The target was the molecular chaperone TorD from Gordonibacter.

Target sequence: MVESAEYRCELEQKKSAYALLSSLFLTLPDEELVGSLQALAATPASGDVGMHEIERYARERQGQPVEETLAELARDRVHLMRGVNKNELRPPYESLYVSSPAQGTLGSLNRFYAESGCRMSDDVKDSPDQIGVEFAFMEHLLSEELAALDEGDADRAEEAARTRERFLSQHLGRWAYEYAKEMKAAAQTGFYRGIAVMIMEAA

Starting nanobody, numbered sequentially along its chain: QVQLVESGGGLVQAGDSLRLSCAASGRTEGIFLMGWFRQAPGKERERVASILLYNGGTDYADSVKGRFTISRDNAKRTLYLQMNTLKPEDTAVYYCAAIDLPKGIYWGQGTQVTVSS

Binding was never measured; all structures and effects described here came from computational prediction.

## Design 1: p.Gly30Ser and p.Tyr54Phe

Against the reference, the best design so far and initially the starting nanobody, p.Gly30Ser with p.Tyr54Phe tied in predicted binding. Neither CDR1 residue at position 30 made steady contact. In CDR2, Phe54 lost the hydrogen bond to target Asp48 but still lay against Ser16, Ala17, Met51 and Met198, suggesting that the hydroxyl was dispensable. The reference stood.

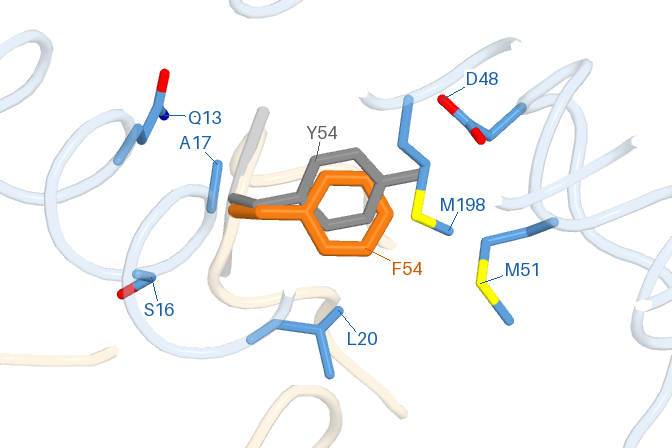
The p.Tyr54Phe site near target Ser16, Asp48, Met51 and Met198, with the old side chain gray, the new one orange and target residues blue. Only one of the repeated predictions is pictured each time, with dashes for its possible hydrogen bonds; some don't hold up in repeat predictions, and the text doesn't count them.

## Design 2: p.Tyr54Ala and p.Pro102Phe

Together, p.Tyr54Ala and p.Pro102Phe yielded a far looser predicted binder, which could not be placed reliably. Alanine removed the ring that had met target Met51 and Met198, while phenylalanine added bulk where CDR3 had only grazed Ser23, Glu32, Leu33 and Ser36. Either could have been responsible, and both were discarded.

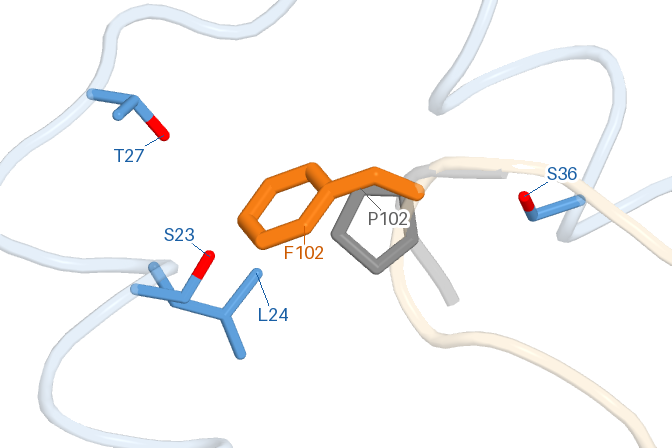
The p.Pro102Phe replacement, superimposed on the reference pose, near target Ser23, Leu24, Thr27 and Ser36.

## Design 3: p.Glu29Ser

With p.Glu29Ser, predicted affinity was retained. The CDR1 glutamate had brushed target Ala19, and serine brushed Ala19 and Glu139. So peripheral a position apparently had little need of its charge. The reference was unchanged.

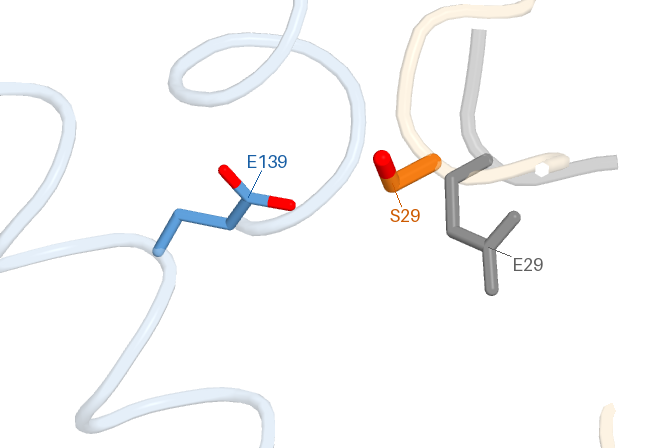
The p.Glu29Ser site beside target Glu139.

## Design 4: p.Leu53Pro and p.Gly57Lys

The CDR2 pair p.Leu53Pro and p.Gly57Lys greatly stabilized the modelled complex and was carried forward. The contacts did not explain this: proline, like leucine, skimmed target Gln13 and Ser16, position 57 made no steady contact, and binder Leu101 lost its packing against target Ser36. Adding proline and removing glycine may have stiffened the loop, but their contributions were not separated.

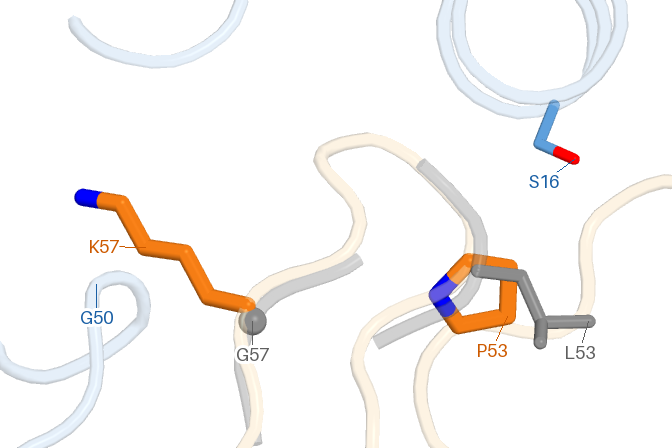
The p.Leu53Pro and p.Gly57Lys sites with target Ser16 and Gly50.

## Design 5: p.Gly30Lys and p.Gly56Thr

The consequence of p.Gly30Lys and p.Gly56Thr was a large loss in predicted complex formation, with no dependable pose. Gly30 had lain near target Ala19 and Leu20, and Gly56, in CDR2, near Gln13. Larger residues may have crowded the target or restricted backbone turns at either site. Neither was kept.

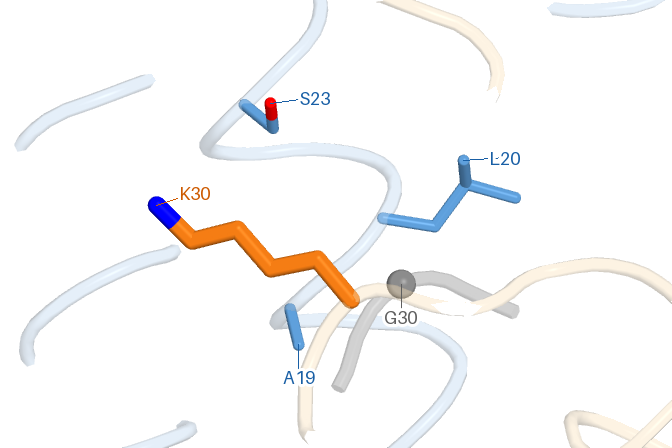
The p.Gly30Lys site near target Ala19, Leu20 and Ser23.

## Design 6: p.Leu33Asp

In predicted binding, p.Leu33Asp drew level with the reference. This CDR1 leucine had made only marginal contact with target Leu40 and Met51, so there was probably little packing to lose. Aspartate was tolerated even near the like charge of target Glu55, but was not adopted.

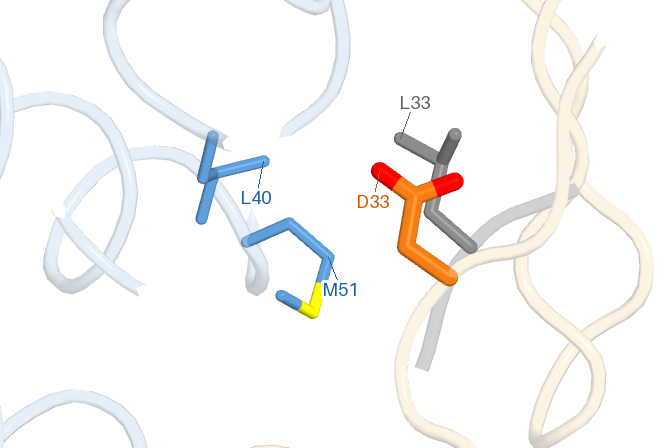
The p.Leu33Asp site beside target Leu40 and Met51.

## Design 7: p.Asn55His

The CDR2 replacement p.Asn55His yielded a tighter predicted binder and entered the reference. Asparagine had grazed target Gln13, and histidine also reached Glu201. Elsewhere, binder Leu101 gained contact with target Ile54, while binder Phe32 lost Met51. The polar ring may have suited its acidic surroundings, although such light contacts gave no firm explanation.

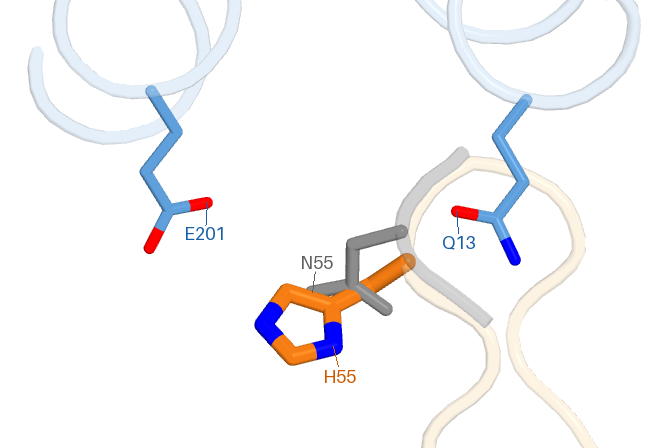
The p.Asn55His site with target Gln13 and Glu201.

## Design 8: p.Ile31Phe

Predicted affinity improved with p.Ile31Phe, which was carried forward. Neither residue at this CDR1 position touched the target steadily. However, binder Phe32 regained target Met51, and binder Tyr54 gained packing with Leu20 and a hydrogen bond to Asp48, although binder Leu101 left target Ile54. The new ring probably acted indirectly, by positioning its neighbours.

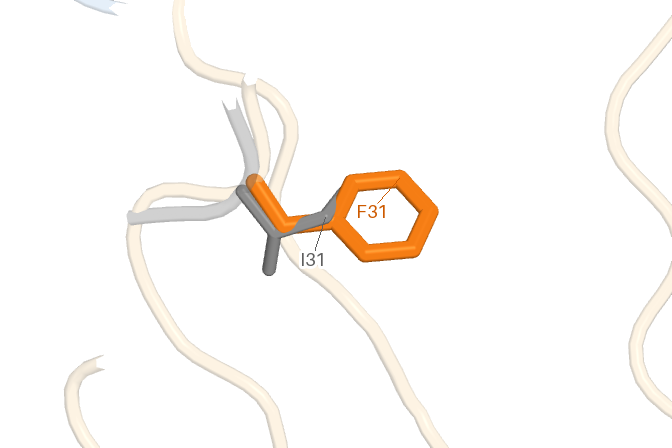
The p.Ile31Phe site, with no target residue close enough to be drawn.

## Design 9: p.Pro102Phe

On its own, p.Pro102Phe destabilized the modelled complex and was rejected. Phenylalanine pressed against target Ser23, Leu24, Thr27 and Leu33, which proline had only brushed. Meanwhile, the salt bridge from binder Arg27 to target Glu139 disappeared, as did the packing of binder Tyr54 and His55 against Asp48. The added bulk apparently cost contacts in the other loops.

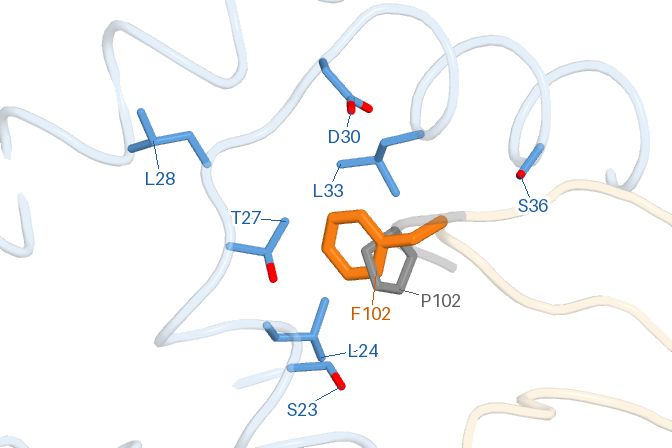
The p.Pro102Phe site among target Ser23, Leu24, Thr27 and Leu33.

## Design 10: p.Leu101Val

For p.Leu101Val, the consequence was a large predicted loss of binding. Valine kept target Leu24 and added Leu33, but the CDR3 backbone hydrogen bond from this position to Ser36 was gone. Binder Arg27 also lost its salt bridge, and binder Tyr54 its packing against Asp48. The shorter, β-branched side chain may have seated the loop differently, and leucine was kept.

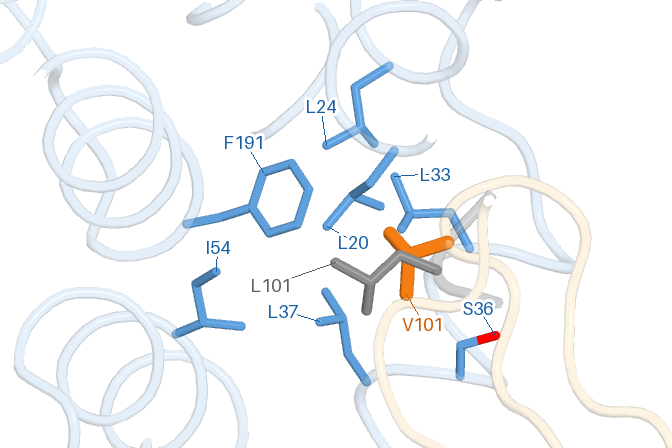
The p.Leu101Val site among target Leu20, Leu24, Leu33, Ser36 and Phe191.

## Design 11: p.Pro102Phe and p.Ile105Glu

Against p.Pro102Phe with p.Ile105Glu, the reference held a large advantage in predicted binding and remained in place. Phe102 met target Leu20, Ser23 and Leu24, while Glu105, also in CDR3, kept isoleucine's contact with Ala39. Binder Leu101 gained hydrophobic contacts, but the Arg27 salt bridge and the hydrogen bond from binder Arg47 to the target Pro44 backbone were lost. The deficit exceeded that of p.Pro102Phe alone, suggesting that a charge beside Ala39 added a cost in this combination.

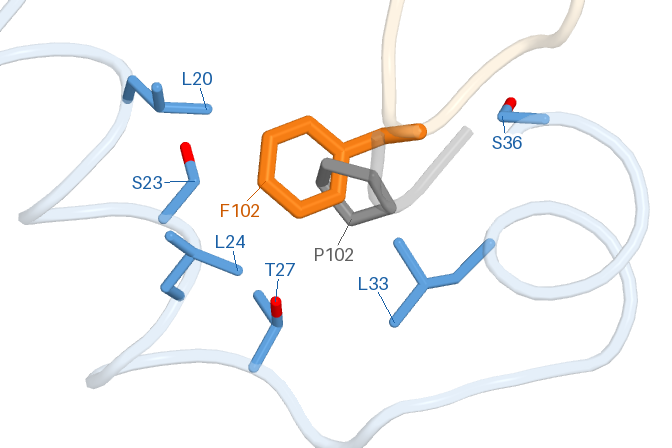
The p.Pro102Phe site near target Leu20, Ser23 and Leu24.

## Design 12: p.Lys57Pro

Introducing p.Lys57Pro yielded a much looser predicted binder with no reliable placement, and it was discarded. In the current reference, Lys57 rested against target Gly47. Proline lacks both lysine's reach and a backbone amide hydrogen, and may have distorted CDR2 beside this target loop.

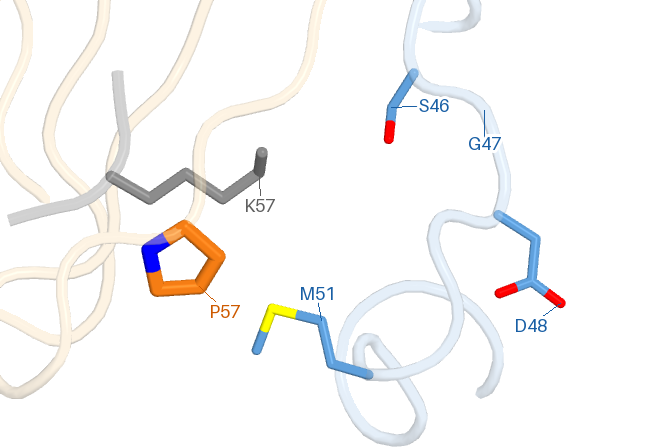
The p.Lys57Pro site near target Ser46, Gly47 and Asp48.

## Design 13: p.Gly30Phe

Predicted affinity fell sharply with p.Gly30Phe, and no convincing pose emerged. Glycine had sat close to target Ala19 and Leu20. Since serine had been tolerated in design 1, whereas the lysine-containing design 5 had fared poorly, limited room against this helix was a plausible explanation. Glycine stayed.

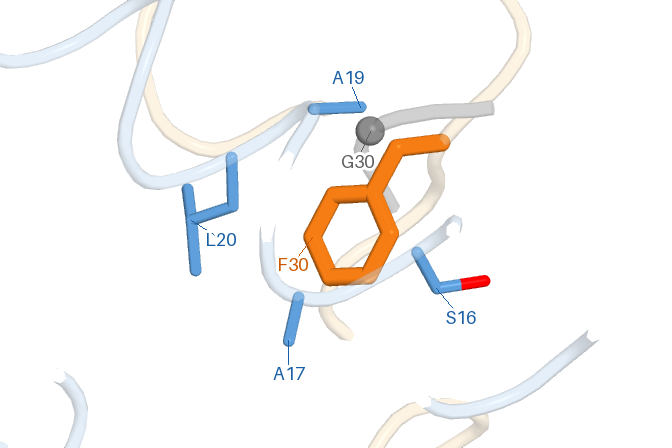
The p.Gly30Phe site near target Ser16, Ala17, Ala19 and Leu20.

## Design 14: p.Phe32Tyr

The CDR1 replacement p.Phe32Tyr left the modelled complex about as stable as the reference, which stood. Tyrosine kept target Leu20, Leu40, Ile54 and Met198 but lost Met51. Binder Tyr54 lost its hydrogen bond to Asp48, while framework Arg47 formed a salt bridge with target Glu55. The hydrophobic patch seemed to accommodate a hydroxyl through offsetting adjustments.

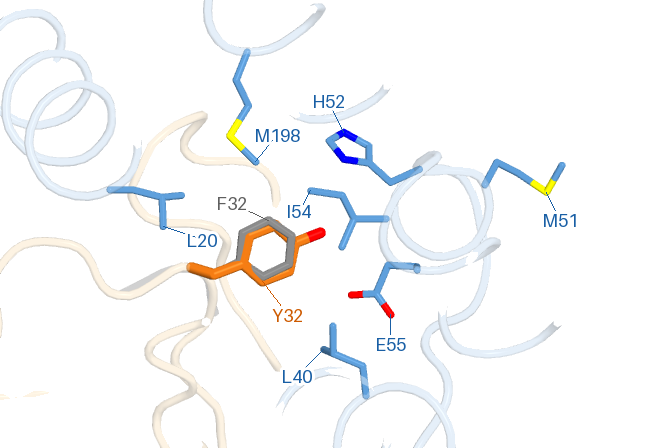
The p.Phe32Tyr site among target Leu20, Leu40, Met51, Ile54 and Met198.

## Design 15: p.Tyr54Arg

The replacement p.Tyr54Arg made no appreciable difference to predicted complex formation and was not adopted. Arginine kept target Ala17 and Met198, gave up Ser16 and Leu20, and formed salt bridges with Asp48 and Glu201. At this boundary between nonpolar and acidic surfaces, charge pairing plausibly compensated for the lost ring.

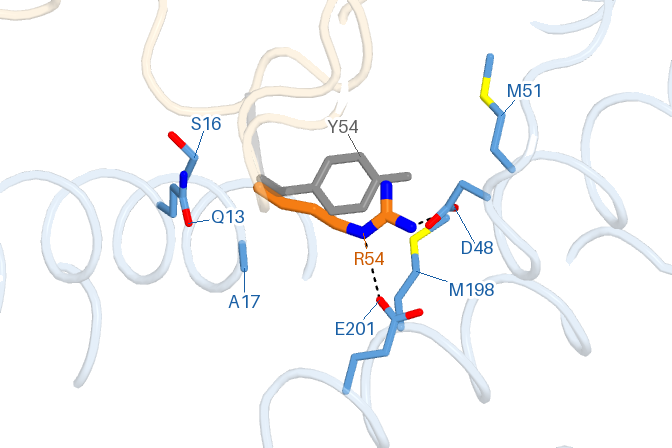
The p.Tyr54Arg site with target Ala17, Asp48, Met198 and Glu201.

## Design 16: p.Leu33Val and p.His55Asn

Compared with p.Leu33Val and p.His55Asn, the reference was far ahead in predicted binding and was retained. Valine settled against target Met51, and asparagine hydrogen-bonded to Asp48 where histidine had packed. However, binder Tyr54 lost packing with Leu20 and Asp48, and the Arg27 salt bridge broke. Reversing the replacement from design 7 probably contributed, although valine's share was unknown.

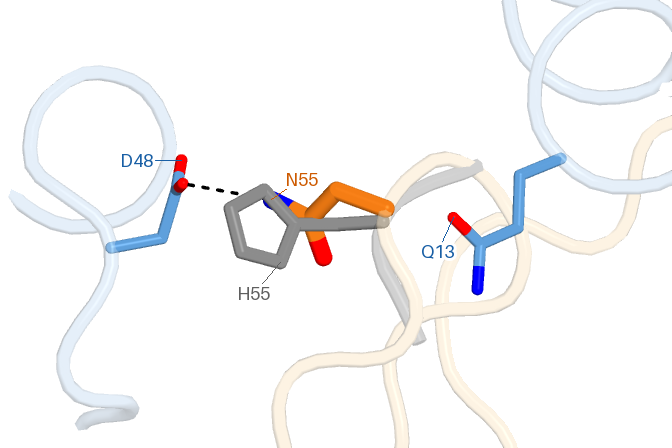
The p.His55Asn site with target Gln13 and Asp48.

## Design 17: p.Phe32Leu

With p.Phe32Leu, the predicted binder was equivalent to the reference, which stayed. Leucine kept target Leu20, Leu40 and Met51 but no longer reached Ile54 or Met198. Binder Leu101 gained target Leu33 and Phe191, perhaps compensating. Aromaticity thus appeared unnecessary at position 32.

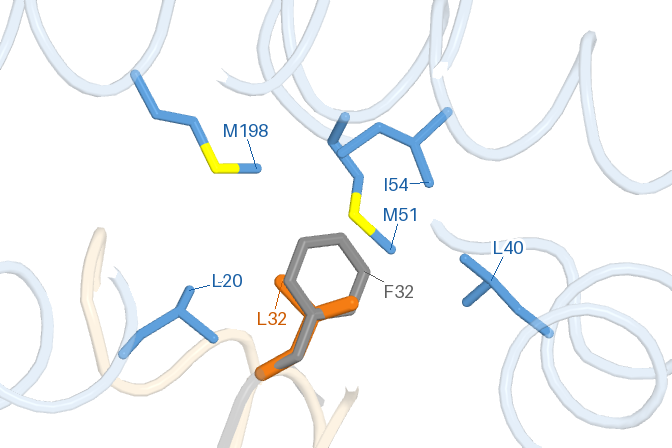
The p.Phe32Leu site among target Leu20, Leu40, Met51, Ile54 and Met198.

## The final design and the target's preferences

Design 8 was the best overall, carrying p.Ile31Phe, p.Leu53Pro, p.Asn55His and p.Gly57Lys. Its predicted binding far exceeded that of the starting nanobody, and its interface was modelled with confidence.

Final sequence: QVQLVESGGGLVQAGDSLRLSCAASGRTEGFFLMGWFRQAPGKERERVASILPYHGKTDYADSVKGRFTISRDNAKRTLYLQMNTLKPEDTAVYYCAAIDLPKGIYWGQGTQVTVSS

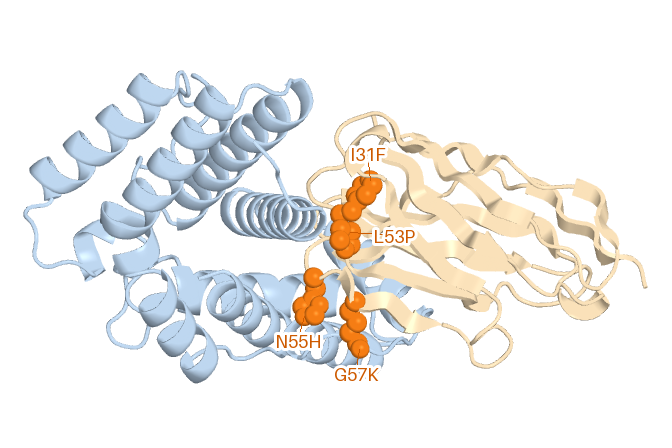
The final complex, with the target pale blue, the binder pale orange and side chains differing from the start as orange spheres.

The predictions favored a sizeable, largely hydrophobic residue at binder position 32, facing target Leu20, Leu40 and Met51; phenylalanine, tyrosine and leucine all served. Position 54 accepted an aromatic ring against Ala17 and Met198, or arginine paired with the nearby acids. Histidine was preferred to asparagine at 55, and the supporting residues Phe31 and, as a pair, Pro53 and Lys57 improved predicted binding without obvious new direct contacts.

In CDR3, the predictions favored Leu101 against target Leu24, with backbone hydrogen bonds from binder positions 100, 101 and 104 to Ser36, and nonpolar Ile99 and Ile105 over Ala39. Binder Arg47 and Asp59 held the target loop from Pro44 to Ser46, and binder Arg27 paired with target Glu139, a salt bridge missing from several designs predicted to be weaker. The changes to avoid were bulk at binder positions 30 and 102, proline at 57 and valine at 101, even where they created additional local contacts.